# Shaping a minibinder's interface with a LytR C-terminal domain

The starting design was a 76-residue minibinder that laid a short strand along a loop of its target, a LytR C-terminal domain-containing protein from Rhodococcus. Every structure and binding outcome here came from prediction, not measurement.

Target sequence: STSSLTGLAPASAAPVRVFNNSEVAGLAAQTASLLEDDGFTISETGNYSDGLIATTSVFYGTGRGEQETAEAVAAALGVTAQPRFAGIADSSPGVIVIVTSQ

Starting binder: MEKLIKKYSGFPVILGGGEYNLETIYKKRDLEIIEEIIELLRRRIPTIKSEKWRRDAEAFLKVAERIYEEALEEAR

Predicted starting complex, target first:
């Protein structure tokens, strides 16, 4: 499910938010731009400074299309998708990407 | 140490698909997980420029190191 999905979002994709958990300036914006080129809708970029994420990760909630969208985003980024952790479980609907430099 | 654990329990570390905070590592005392968390913090903290974020991470690290030392003493 990796090579044929690279570069394109599913037709009813959920919106995606991207947050930077690193010291690389502009990493969330760069990631968002790459995902927009693949057809994903990016609804927000920002910083996540309330904890530490060990590796770039993609999180989905329970809304319609979130898991499918998260899996496509994860494939585009070469990472894994997983359910939201407790600290972000109650965030607005959509896929959450938290990027880190390592 | 109990007061420090509660003070900083709102700072999660996400590692290997799991969510950890000081309270969960203190209760579980899994030496391997605590080692991984300490290694991550030592690597990441020097790069953090945001003052509040760095101080929270440093506080977490200091308490995690104490928990680790206690867990080692219990395992001997």
């Amino acid at each position: 499910s990796t090579s044929s999905l690279t570069g394109l979002a599913p037709a009813s994709a959920a919106p995606v938010r991207v947050f930077n958990n690193s010291e690389v300036a502009g990493l969330a914006a760069q990631t968002a731009s790459l995902l927009e080129d693949d057809g994903f809708t990016i609804s927000e970029t920002g910083n996540y400074s309330d904890g530490l994420i060990a590796t770039t990760s993609v999180f989905y909630g329970t809304g319609r299309g979130e898991q499918e969208t998260a899996e496509a985003v994860a494939a585009a980024l070469g990472v894994t998708a997983q359910p939201r952790f407790a600290g972000i479980a109650d965030s607005s609907p959509g896929v959450i990407v938290i990027v880190t430099s390592q | 140490m109990e007061k420090l654990i509660k003070k900083y329990s709102g700072f999660p570390v996400i590692l290997g698909g799991g969510e950890y905070n000081l309270e969960t590592i203190y209760k579980k005392r899994d030496l391997e997980i605590i080692e991984e968390i300490i290694e991550l913090l030592r690597r990441r903290i020097p790069t953090i420029k945001s003052e509040k974020w760095r101080r929270d991470a440093e506080a977490f690290l200091k308490v995690a190191e104490r928990i680790y030392e206690e867990a080692l003493e219990e395992a001997r």

Binder residues P12 and I14 made backbone hydrogen bonds along the target's L52–A54 stretch, while the binder's F11, L41, R44 and W53 gathered around target L52. At the edges, binder E19 met target F85 and A86, and binder T47 and K49 met target E23. Below, residues belong to the binder unless labelled as the target's.

## The paired strand and its flanks

The first design carried I14→M + E19→S + L41→D. I14 had rested against target I53 and F85, E19 against target F85 and A86, and L41 against target L52. Predicted binding went down sharply. No reliable pose emerged; one possible cause was the charged aspartate replacing a nonpolar contact.

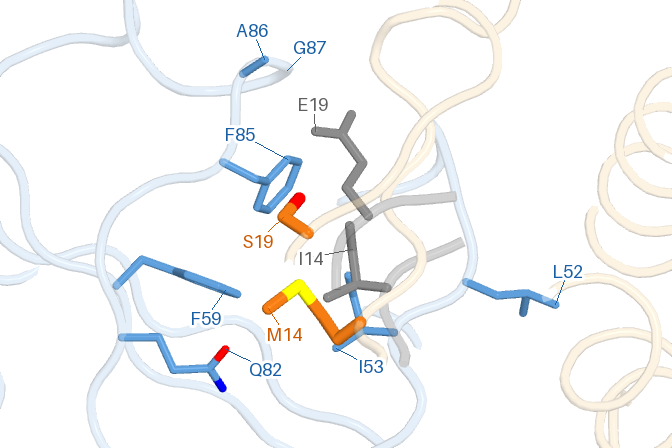
I14→M + E19→S near target I53, F85 and A86, with old side chains gray, new ones orange and target residues blue. Here and below, any dashes link polar atoms that lie close in one sampled model; the text goes by what most predictions agree on, which may be fewer bonds.

The binder was next altered by F11→Y + I14→V + E19→T, where F11 had covered target D50, G51 and L52. Its modelled grip was greatly loosened. Y11 lost target L52 and T19 lost target A86, although V14 gained target F59. These mixed changes did not single out a cause.

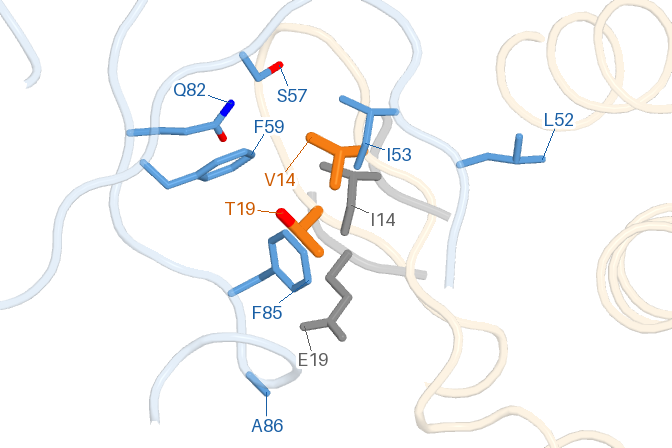
I14→V + E19→T beside target I53, F59 and F85.

F11→D + L15→I + R44→Y replaced the F11 ring, a leucine touching target A54, and an arginine hydrogen-bonded to target N21 and I53. With this variant adopted, the binder was predicted to bind far more loosely. Its placement became uncertain, plausibly because aspartate lacks the ring's packing surface and tyrosine cannot reproduce arginine's hydrogen bonds.

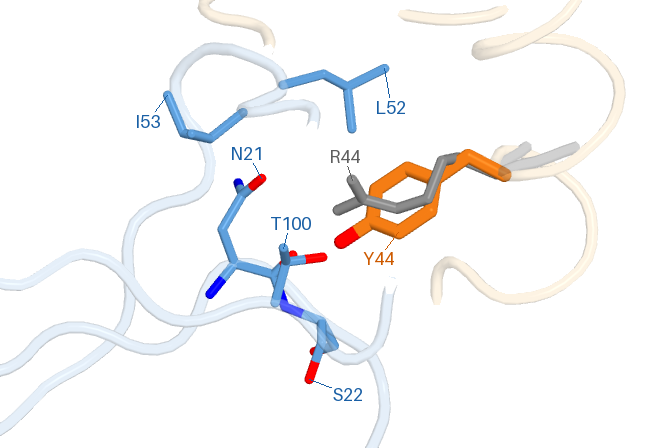
R44→Y, overlaid on the earlier pose, near target N21, L52 and I53.

## The edges near target G51 and E23

In F11→Y + P12→S + T47→H, the old phenylalanine and proline had both touched target G51, and the threonine target E23. Computed binding stayed roughly put. S12 added a backbone hydrogen bond to target D50, and E19 bonded to target G87, perhaps offsetting Y11's lost contact with target L52 and W53's lost bond to target G51. The starting design remained the current lead.

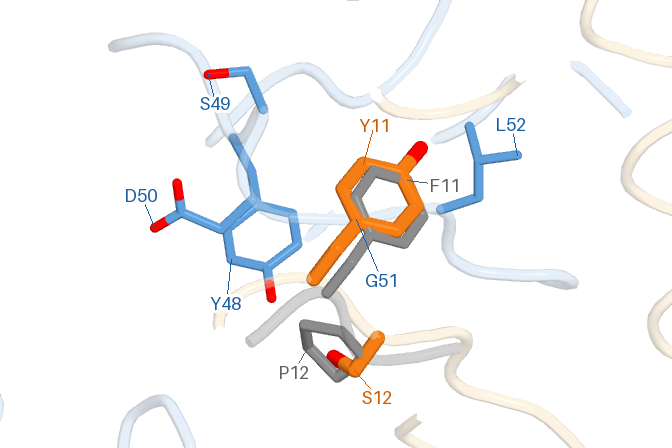
P12→S + F11→Y beside target D50, G51 and L52.

The binder was then altered by K7→R + Y8→A + T47→K. Of the old residues, only T47 had steadily touched the target, at target E23. The predicted grip was tightened, and this design became the current lead. K47 still lay against target E23, while R7 and A8 made no lasting contact. Lysine's positive charge may have suited that acidic neighbor, but no salt bridge appeared, and the contacts left the gain unexplained.

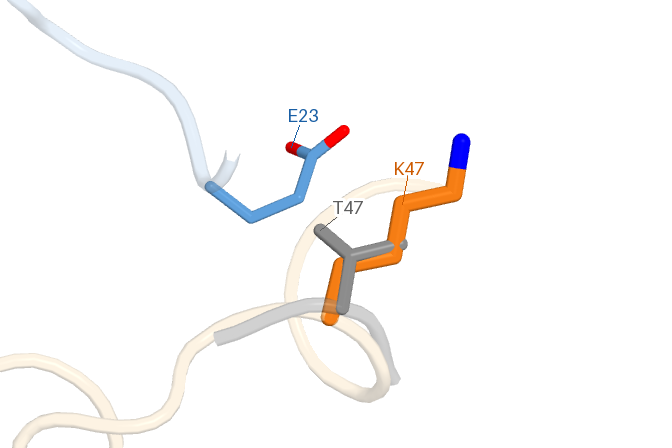
T47→K next to target E23.

F11→Y + L15→I + K47→R changed residues touching the target's D50–L52 stretch, A54 and E23, respectively. Once these mutations were in, the binder was expected to bind much more loosely. Y11 and I15 kept their predecessors' partners, but R47 only grazed the target, and W53 lost its bond to target G51. Those small shifts did not clearly explain so large a drop.

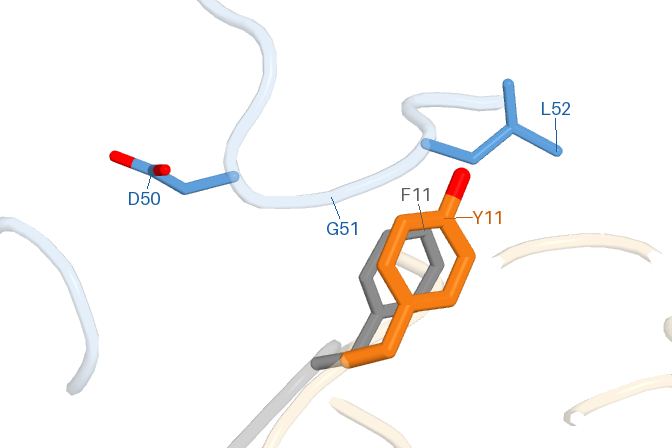
F11→Y against target D50, G51 and L52.

## The strands near target F85

Before P12→L + E19→L + L40→V, P12 had touched target G51 and F85, E19 target F85 and A86, and L40 target A54. Predicted binding went down. L12 bonded to the backbone of target D50 but lost proline's packing, L19 kept only target F85, and both V40 and L15 eased away from target A54. Thinner packing may have been the cost.

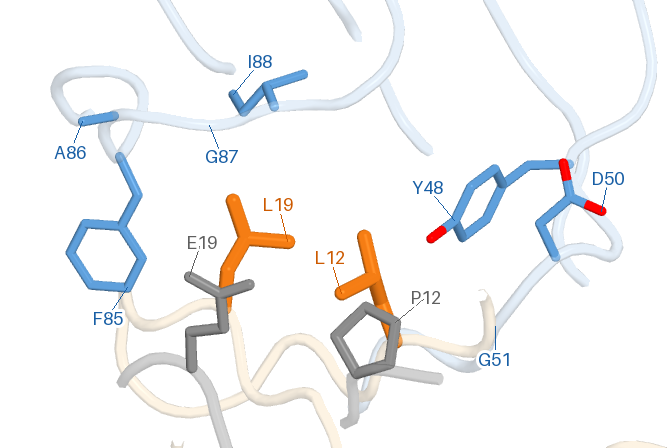
P12→L + E19→L near target D50, G51 and F85.

F11→Y + I14→M + E19→N altered the ring on target L52 and the isoleucine and glutamate on target F85. The modelled grip was thereby loosened considerably. M14 reached target F59, but Y11 left target L52, N19 left target A86, and W53 lost its bond to target G51. Together, the losses may have outweighed the added packing.

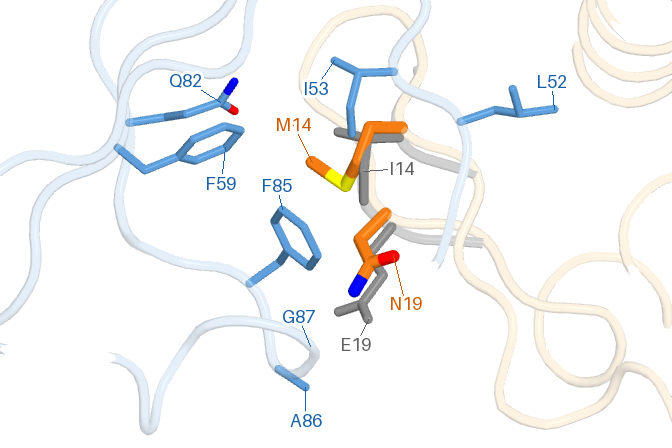
I14→M + E19→N beside target F59, F85 and A86.

I14→V + E19→G + E51→G changed the same neighbors of target F85, plus a loop glutamate with no stable target contact. With this variant adopted, the binder was predicted to bind more tightly, making it the current lead. V14 kept the backbone bonds and added target F59, while G19 merely brushed target F85 and L15 drew back from target A54. Valine favors strands and may have seated this one better, but it had also appeared in a much poorer design, so the credit belonged to the combination.

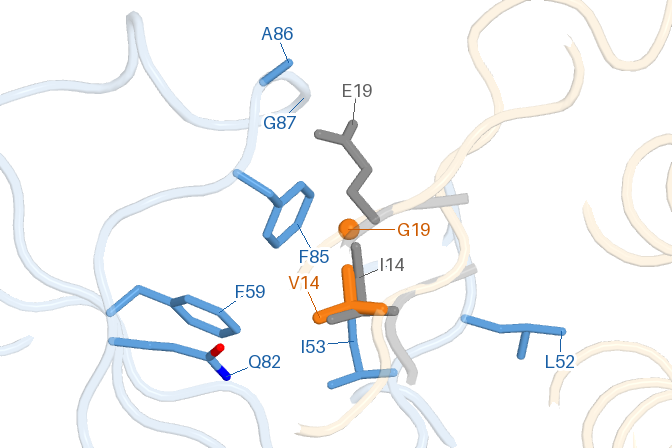
I14→V + E19→G near target I53, F59 and F85.

Next came F11→W + V13→S + K47→Q. F11 had covered target D50–L52, whereas V13 had only skimmed target L52, and K47 target E23 and Q102. Computed binding fell steeply. There was no dependable pose to inspect, though a bulkier ring and a weaker strand-former might have disturbed the pairing.

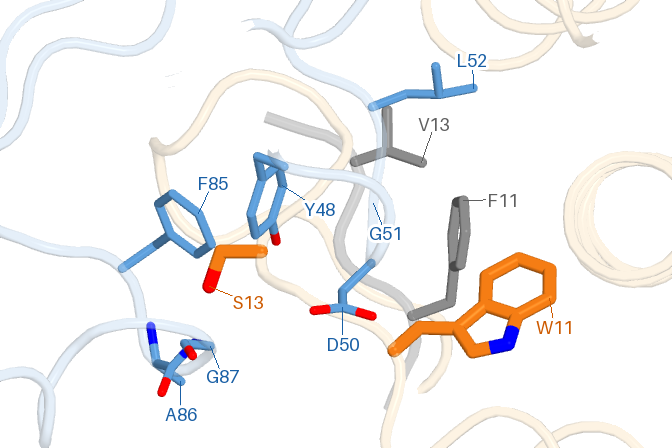
F11→W + V13→S, overlaid on the earlier pose, near target D50, G51 and L52.

## The surface around target N21 and L52

The binder was altered by I34→T + W53→A + L72→K. Only W53 had engaged the target, touching target N21, S22, S49 and L52 and hydrogen-bonding to the backbone of target G51. The predicted grip was greatly loosened. A53 retained just target S49. Losing the broad indole ring was the likeliest reason, although the other mutations could have unsettled the binder's helices.

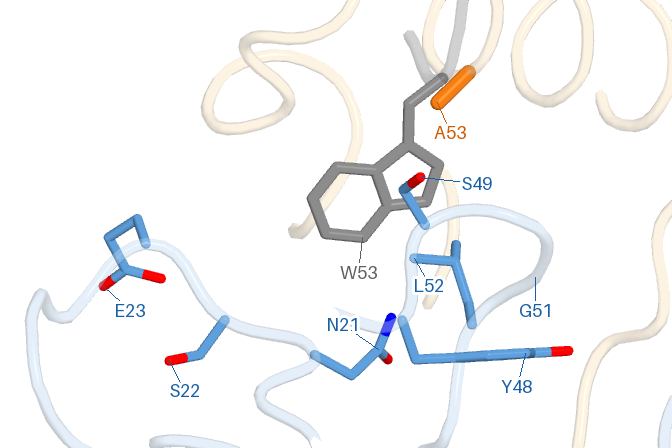
W53→A among target N21, S22, S49 and L52.

P12→V + K28→E + I34→T replaced the proline on target G51 and F85, along with helix residues lacking steady target contacts. Once changed, the binder was expected to bind about as before, and the current lead stood. V12 kept target F85 and gained a backbone bond to target D50, while G16 bonded to target Q82. Proline thus seemed replaceable, and the tolerance of I34→T here made it a weaker suspect in the preceding design.

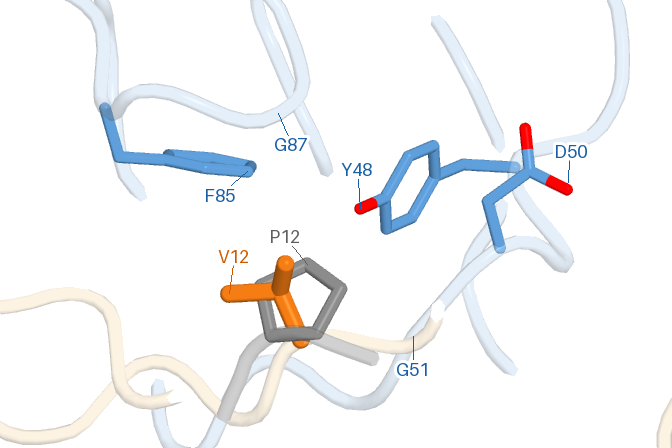
P12→V beside target D50, G51 and F85.

In V14→L + L41→E + K49→R, the valine had nestled against target I53, F59 and F85, while L41 had lightly touched target L52, and K49 target E23. Modelled binding went far down. The binder could not be placed with confidence, as with the earlier design that put an acid at position 41. That suggested a poorly tolerated charge, though neither design isolated it.

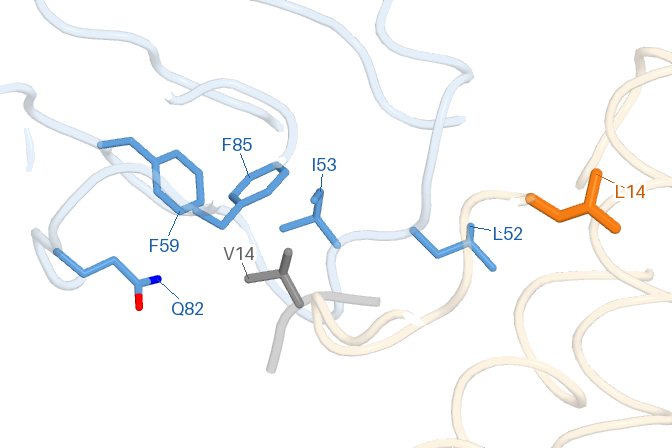
V14→L, overlaid on the earlier pose, near target I53, F59 and F85.

G18→R + I48→M + W53→M altered a glycine grazing target Q82, an isoleucine grazing target E23 and L52, and the tryptophan spanning target N21 and L52. The computed grip was loosened. M53 touched only target S49, R18 found no steady partner, M48 remained peripheral, and V14 lost target F59. Methionine, though hydrophobic, probably could not replace a flat ring that also donates a hydrogen bond.

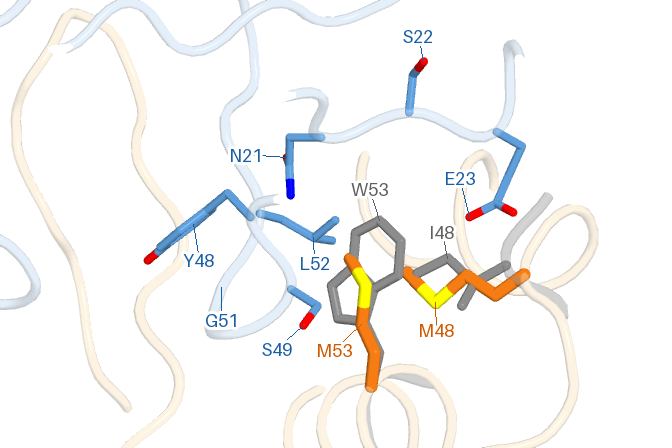
W53→M + I48→M near target N21, E23, S49 and L52.

P12→M + R44→N + W53→F exchanged the proline on target G51 and F85 and both residues engaging target N21. With these in place, the binder was predicted to bind far more loosely. M12 kept target F85, but N44 lost arginine's hydrogen bonds, F53 reached only target S49, and V14 lost target F59. The smaller side chains at 44 and 53 apparently could not bridge the target's loops.

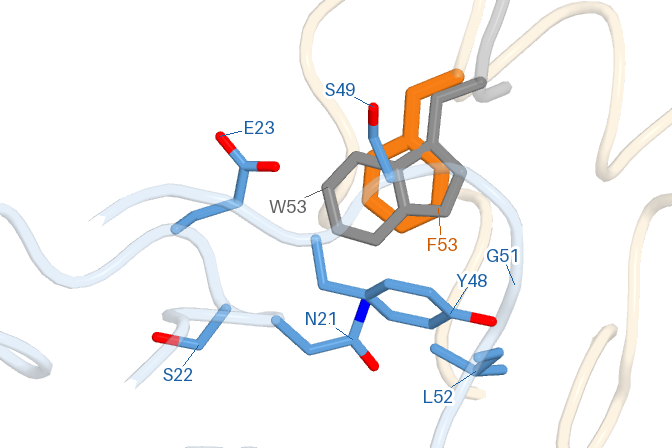
W53→F among target N21, S49, G51 and L52.

P12→V + I25→L + I48→M revisited that proline, together with I25, which had no lasting target contact, and I48, which had skimmed target E23 and L52. Predicted binding stayed about level, so the current lead was kept. V12 again bonded to target D50 and M48 settled against target L52, while V14 lost target F59, possibly an even trade.

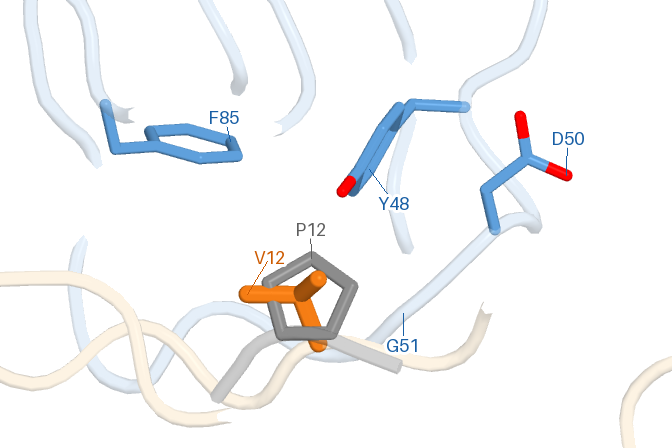
P12→V near target Y48, D50, G51 and F85.

The binder was altered by F11→W + V14→I + R44→Q. All three old residues had met target L52, and R44 had also bonded to target N21 and I53. The modelled grip was severely loosened. W11 kept phenylalanine's partners, I14 exchanged target F59 for target Y48, and P12 left target G51. Q44 still touched target L52 but lacked arginine's hydrogen bonds, a likely contributor given the same loss with asparagine.

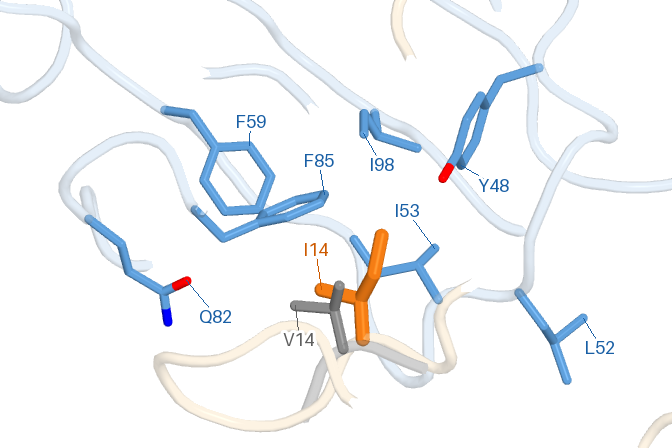
V14→I among target Y48, I53, F59 and F85.

L15→G + K47→T + W53→R replaced light contacts near target A54 and E23, as well as the tryptophan lying across target N21, S22, S49 and L52. Once this variant was adopted, the binder was expected to bind much more loosely. R53 formed a salt bridge with target D50, T47 rested on target E23, and G16 bonded to target T55. These additions seemingly could not repay the loss of tryptophan's contacts.

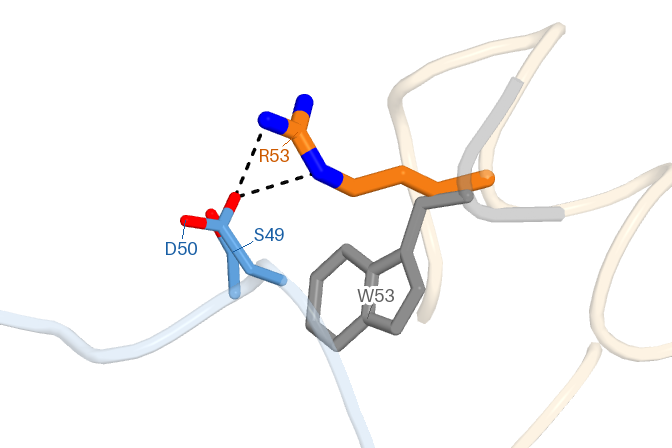
W53→R beside target S49 and D50, with the old binder overlaid on the new pose.

## The whole interface

The best design carried K7→R + Y8→A + T47→K and I14→V + E19→G + E51→G. Its predicted binding was far better than the starting design's, and its interface was modelled with confidence.

Final binder: MEKLIKRASGFPVVLGGGGYNLETIYKKRDLEIIEEIIELLRRRIPKIKSGKWRRDAEAFLKVAERIYEEALEEAR

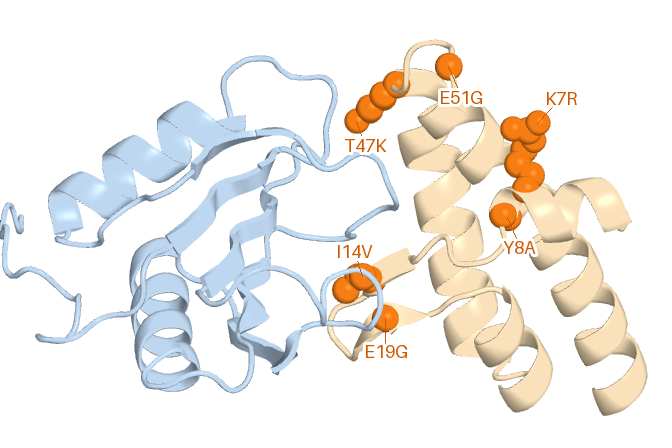
The final complex, with the target pale blue, the binder pale orange and side chains that differ from the start as orange spheres.

Because mutations always came in groups, preferences at single positions remained inferences. The predictions favored backbone pairing from binder positions 12 and 14 to target L52 and A54, with proline or valine at 12 and a compact, branched valine at 14 against target I53, F59 and F85. They favored phenylalanine at 11 over target D50–L52, and leucine at 40 against target A54. Glutamate at 19 was dispensable, at least with glycine in its place and valine at 14.

The clearest preferences were for arginine at 44, long enough to hydrogen-bond to target N21 and I53, and tryptophan at 53, broad enough to span the target's loops while bonding to target G51. Every design replacing either was predicted to bind worse. The predictions therefore favored keeping both, and avoiding acidic side chains at binder positions 11 and 41, beside the target's nonpolar L52.